# Editing a minibinder against a Bacteroidota DNA-binding response regulator

The target was a DNA-binding response regulator from Bacteroidota: MKSKIEILIVDDHKMFLEGLSSILSSEEHIHVAAILTEGREALAYLDRHHVDLVMTDISMPIMDGVELNAALKKHPVCPKTLVVSTESNPPTIQKLIKGGADGYLLKNAEKKELLTAIERIAEGGKYFSKEVQDKYTESLFATVPKVNVHAELSKREKEILSLIVEEYTAHEIAEKLFISQHTVNTHRKNLLSKLGVKNTAGLVKHTIINGLLK

The starting binder was: SNEQAEMYLKTKQMLHYMRARQRRRARGEVDEDDMTLEEVIAMLRELPLPEDHFEVFKTFLAAYAQ

Structure prediction before any mutation:
Amino acid sequence: MKSKIEILIVDDHKMFLEGLSSILSSEEHIHVAAILTEGREALAYLDRHHVDLVMTDISMPIMDGVELNAALKKHPVCPKTLVVSTESNPPTIQKLIKGGADGYLLKNAEKKELLTAIERIAEGGKYFSKEVQDKYTESLFATVPKVNVHAELSKREKEILSLIVEEYTAHEIAEKLFISQHTVNTHRKNLLSKLGVKNTAGLVKHTIINGLLK
Amino acid sequence: SNEQAEMYLKTKQMLHYMRARQRRRARGEVDEDDMTLEEVIAMLRELPLPEDHFEVFKTFLAAYAQ
């Protein structure tokens, strides 16, 4: 018999708490054990109750979400943590991911994404939205200069290679560049030859290994 | 530095590739020549990343394995 995922929600915005609790309570595999407006209340709650997952905001009075996540990771219960916040600045993202947060979503996430994150984390995984991942990646590297990897390719060949890597079809590339599909396929064949690969998957692999210039 | 820029571009491209692969598979467009998650992780391992950052990117890539 499956037990429900026991969730504690912490956010100083009462309307958000009530709305989120209502949305999650409609799911048969989820139980919202409590909704709290202050981080220290969450720690006190854990002293007396089982919780699988704590959902927390960042910007909260007294104990913010970064402080709460750190305290939760030191708590004997050590529940999973999912950050749900409007905050998306890279230093805060890095602090929370490196601090052991199991997930991080923005408050504009759709219900489907929220449920996916909860289920993934409950199974022992982690979940970070695309925007959070991208901002983490940017924050790791202080400067991103352009790097010229394919100097021998023509300007047109570089454009087509970029669109192939972005998974546009030959038809879509032809429309985008105002050329025929035949011309696109000719350029594709030339790219295969110049880069020494057999097919489109090889072009993508080559580009990942060697980089793409824009 | 140029090394940091190359690492950024490669990690960004690996994430972009896995996301695109997932979208294609959701549409039923499975390509047998697509790289597996394990192959992409092997390429990530070749980057001179500190181990803690490697584990974070490995986690990001794994989210798109299906």

All structures and binding effects described here were computed rather than measured.

## The end of the binder's third helix

The first trial, p.Ala62Glu, gave a predicted gain over the starting binder. Neither alanine nor glutamate kept up a contact with the target, and binder Arg19 lost its hydrogen bond to target Gln133, so the contacts did not explain the result. This variant became the template, the best design so far, on which each new trial was built and against which it was judged.

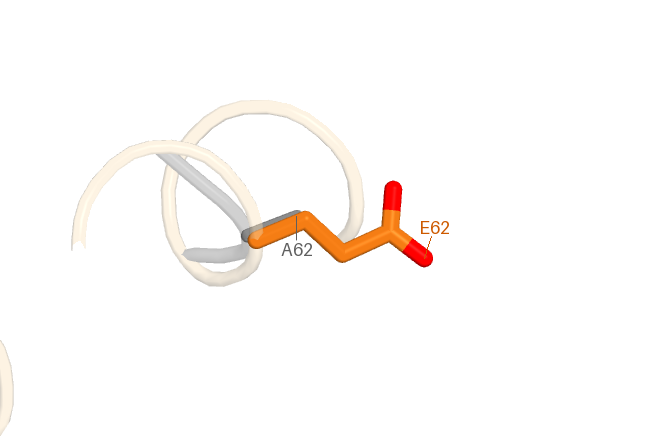
The p.Ala62Glu site, with the old side chain gray and the new one orange; target residues, blue in close-ups, are here too distant to be drawn. In every panel, a dashed line is a polar contact in that particular model; a bond that most other predictions lack is treated as absent in the text.

The calculation favored p.Ala63Gln, which was carried forward. Alanine had rested against target Lys126 and Phe128. Glutamine lay against Tyr127 and hydrogen-bonded to Gln133 and the Phe128 backbone, with a further backbone hydrogen bond involving target Arg120. Binder Arg19 also regained its bond to Gln133. The long amide side chain probably reached polar partners that a methyl group could not use.

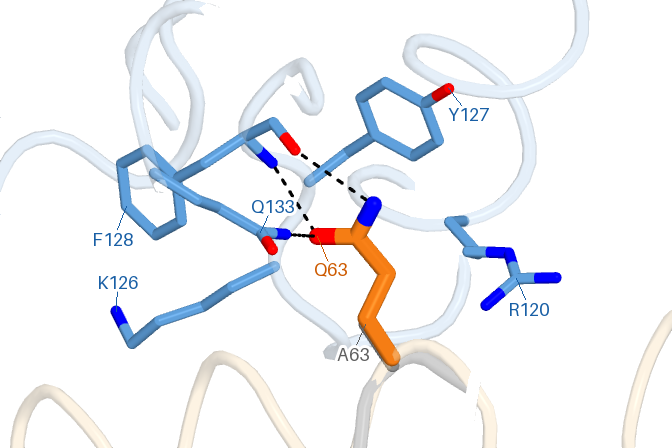
The p.Ala63Gln edit among target Arg120, Lys126, Tyr127, Phe128 and Gln133.

## The contact faces of the first and third helices

Together, p.Ala20Ile and p.Val56Leu produced a large predicted loss. In the first helix, position 20 traded target Glu167 for Ala201; in the third, Leu56 kept valine's partners, Ile97 and Tyr136. The binder shifted, its Asp52 losing a salt bridge to target Lys98, and its His53 and Phe57 parting from Tyr136. Extra bulk may have unseated it, but neither edit was tested alone.

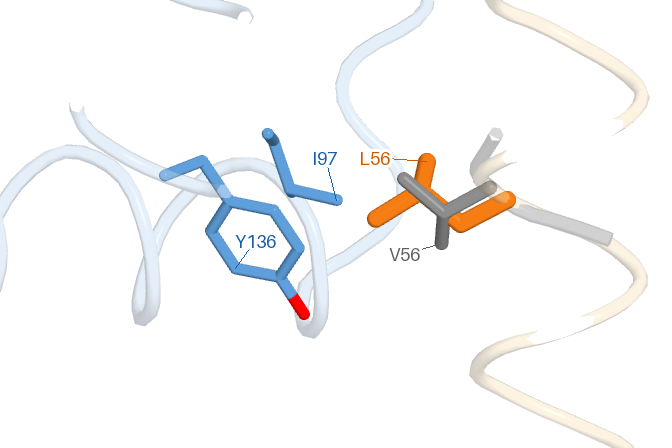
The p.Val56Leu edit beside target Ile97 and Tyr136.

Pairing p.Gln4Leu with p.Leu9Phe left the prediction essentially unchanged, and the template stood. Early in the first helix, Leu4 settled against target Phe141, which glutamine had only grazed, while position 9 gave up its contact with target Leu213. These effects may have cancelled, or both may have mattered little.

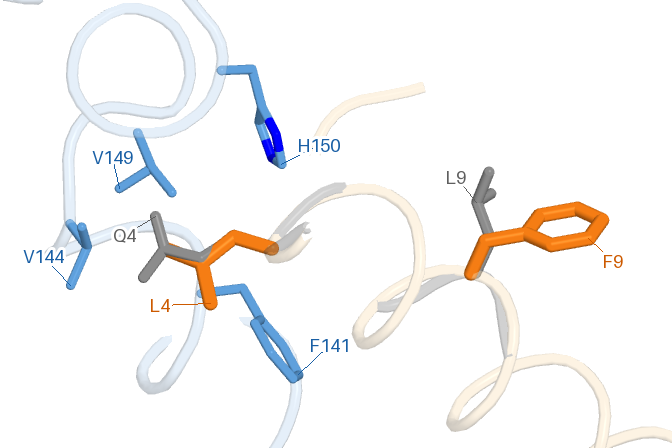
The p.Gln4Leu and p.Leu9Phe edits with target Phe141, Val144, Val149 and His150.

The edit p.Gln63Ser was disfavored by the calculation. Serine preserved the backbone hydrogen bond with target Arg120 but lost the contacts with Tyr127, Phe128 and Gln133. Since both alanine and serine fared worse than glutamine, this position appeared to need reach as well as polarity.

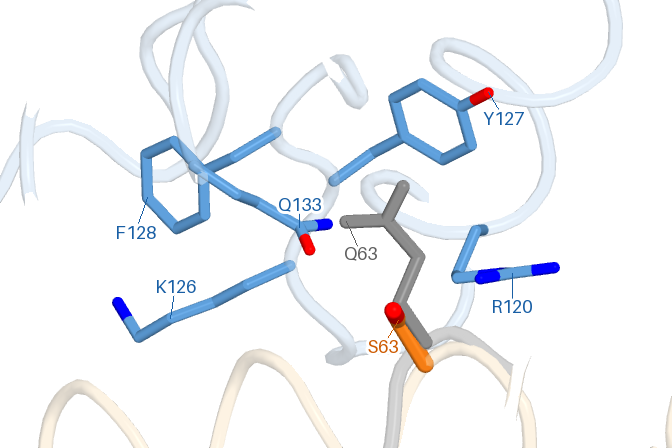
The p.Gln63Ser edit among target Arg120, Lys126, Tyr127, Phe128 and Gln133.

Reversing a first-helix charge with p.Arg24Glu brought a large predicted loss. Arginine had formed a salt bridge with target Glu167, whereas glutamate lay against target Asn199. Replacing attraction to Glu167 with repulsion was a plausible cause, and new packing by binder Lys12, Gln13 and His16 did not make up the deficit.

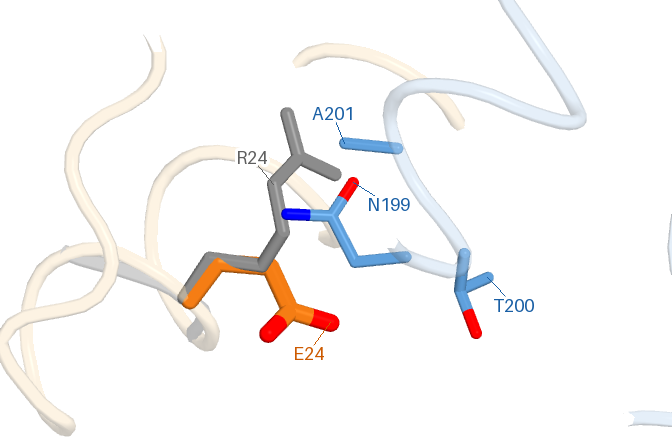
The p.Arg24Glu edit near target Asn199, Thr200 and Ala201.

The combination of p.His16Glu and p.His53Gln yielded a predicted gain, and both edits entered the template. Position 16, in the first helix, left target Glu166 and came near the similarly charged Asp134. Position 53, in the third, stayed against target Leu140 but lost its hydrogen bond to Tyr136. Binder Asp52 also lost its salt bridge with Lys98. These seemingly costly changes did not account for the gain, which could not be assigned to either edit.

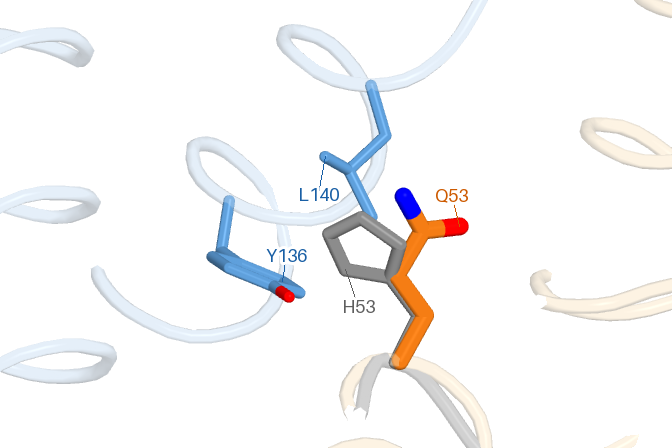
The p.His53Gln edit beside target Tyr136 and Leu140.

## Around the target helix from Lys130 to Leu140

With p.Leu15Asp and p.Met35Asp, the design was strongly disfavored. Leu15, in the first helix, had brushed target Gln133 and Thr137; aspartate put another negative charge near Asp134. Loop position 35 had no lasting target contact in either form. The binder moved, and its Arg19 lost its bonds to Gln133 and Asp134. Repulsion at position 15 could have been responsible, although an effect of the loop edit on the binder's fold could not be excluded.

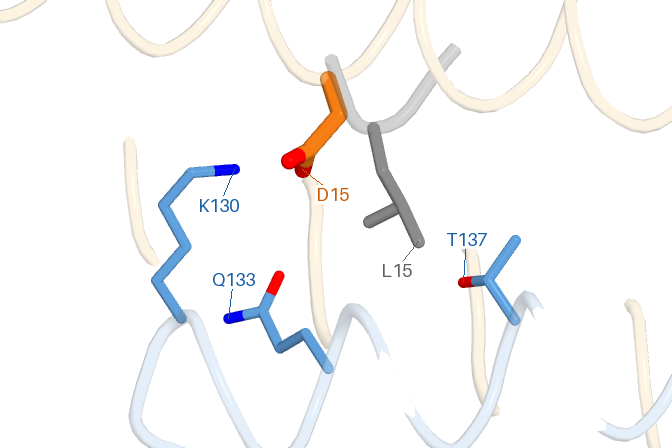
The p.Leu15Asp edit with target Lys130, Gln133 and Thr137.

In the third helix, p.Phe60Leu caused a large predicted loss. Phenylalanine had nestled among target Ile97, Phe128, Gln133 and Tyr136. Leucine held only Phe128 and Gln133, and the binder changed position. Because leucine is also hydrophobic, the result suggested that the ring's size and flat shape were needed to span this partly aromatic patch.

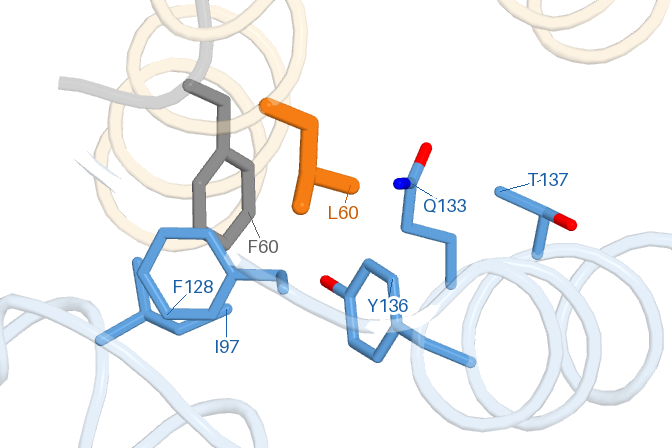
The p.Phe60Leu edit among target Ile97, Phe128, Gln133, Tyr136 and Thr137.

The trial of p.Leu9Tyr came out about level with the template and was not retained. Although the binder's placement changed, neither residue engaged the target consistently. Like the earlier phenylalanine variant, this suggested that position 9 could accommodate a ring without profiting from it.

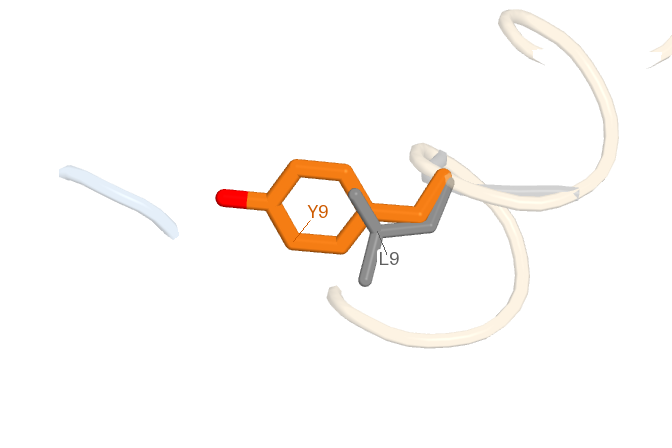
The p.Leu9Tyr site, with no target residue near enough to be drawn.

A helical turn further along, p.Lys12Tyr led to a predicted loss. Lysine had made a salt bridge with target Asp134, which tyrosine scarcely reached. The uncharged ring presumably offered no substitute for the attraction between opposite charges.

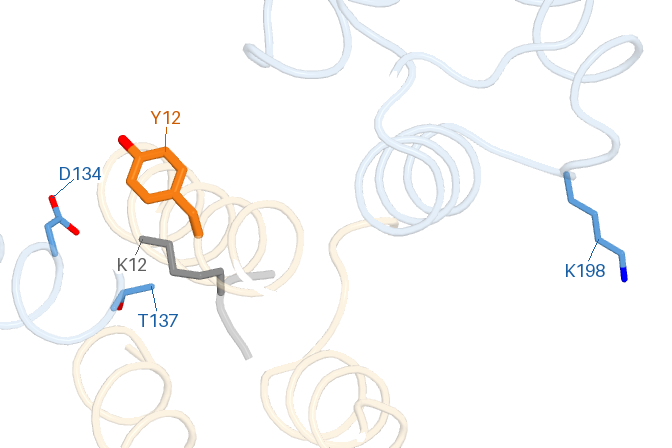
The p.Lys12Tyr edit with target Asp134, Thr137 and Lys198.

The edit p.Arg19Leu was strongly disfavored by the calculation. From the first helix, arginine had hydrogen-bonded to target Gln133 and formed a salt bridge with Asp134, while lying against Lys130 despite their shared charge. Leucine merely skimmed Gln133 and Thr137. The binder shifted, its Met7 leaving Phe141 and its Tyr8 leaving Thr137 and Glu138. Arginine's polar bonds therefore seemed to help position the whole helix.

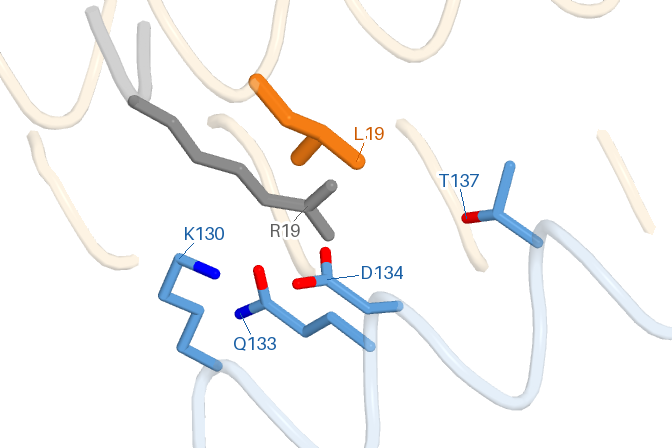
The p.Arg19Leu edit facing target Lys130, Gln133, Asp134 and Thr137.

## The binder's first loop and the helical faces

For p.Asp31Glu, the calculation showed no appreciable change, so aspartate stayed. This loop position had no persistent target partner before or after, and lengthening the side chain while keeping its charge probably disturbed little.

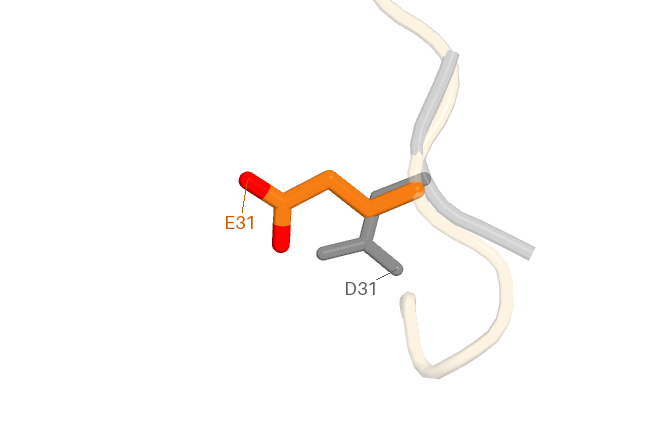
The p.Asp31Glu site, with no target residue within drawing range.

Combining p.Leu9Gln with p.Arg19Glu gave a large predicted loss. Position 9 remained without a stable contact. Glu19 formed a salt bridge with target Lys130 but lacked arginine's bonds to Gln133 and Asp134. The earlier single edits pointed to position 19 as the likelier cause, though this trial could not separate the two. A new salt bridge need not repay the interactions it replaces.

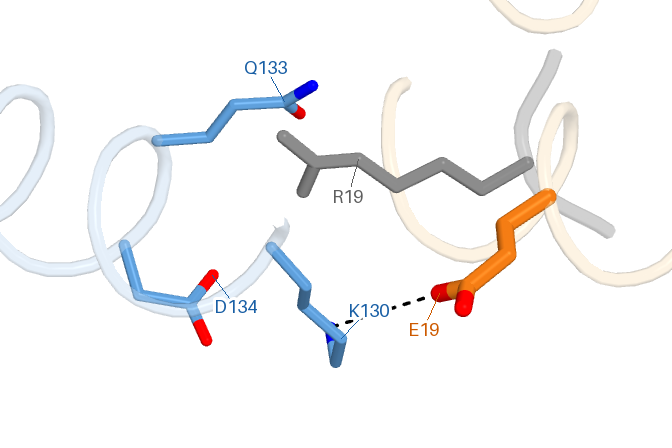
The p.Arg19Glu edit beside target Lys130, Gln133 and Asp134.

The pair p.Gln13Phe and p.Phe60Ser was heavily disfavored. Position 13, in the first helix, made no sustained target contact with either side chain. Ser60 kept only target Gln133, giving up Ile97, Phe128 and Tyr136. The binder shifted, and its Glu62 lost a backbone hydrogen bond with target Arg120, as had happened with leucine at position 60. That parallel implicated the missing ring, without clearing the edit at position 13.

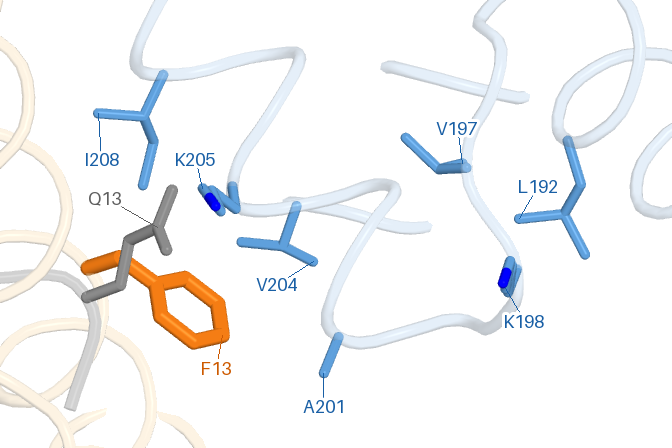
The p.Gln13Phe edit with target residues including Ala201, Val204, Lys205 and Ile208.

## The interface as a whole

The best design carried p.His16Glu, p.His53Gln, p.Ala62Glu and p.Ala63Gln, and showed a large predicted gain over the start, with a confidently modelled interface. Its sequence was: SNEQAEMYLKTKQMLEYMRARQRRRARGEVDEDDMTLEEVIAMLRELPLPEDQFEVFKTFLEQYAQ

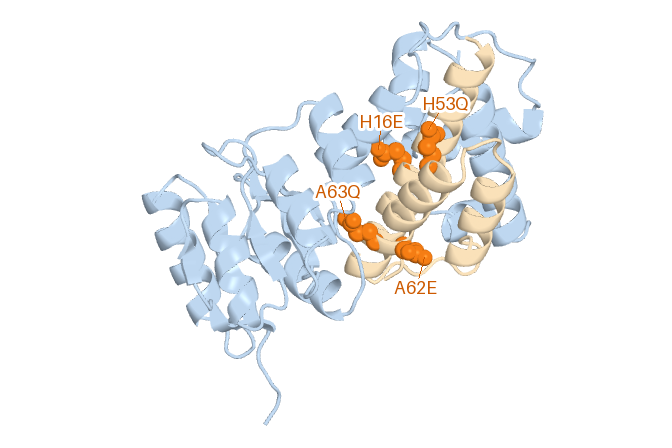
The whole final complex, with the target pale blue, the binder pale orange and the side chains that differ from the start as orange spheres.

On the binder's third helix, the predictions favored an aromatic ring at position 60 against target Ile97, Phe128 and Tyr136, and a long hydrogen-bonding side chain at 63 reaching Gln133 and the Phe128 backbone. On the first helix, they favored positive residues at 12 and 19 facing target Asp134, with Arg19 also bonding to Gln133. Arginine was preferred to glutamate at 24, although its salt bridge was absent from the final model. Binder Met7, Tyr8, Val56, Phe57 and Tyr64 supplied further packing but were never tested individually.

The calculations argued against shrinking positions 60 or 63 and against removing the positive charges at 12 and 19. More tentatively, since the evidence came from paired edits, they disfavored extra bulk at 20 and 56 and aspartates at 15 and 35.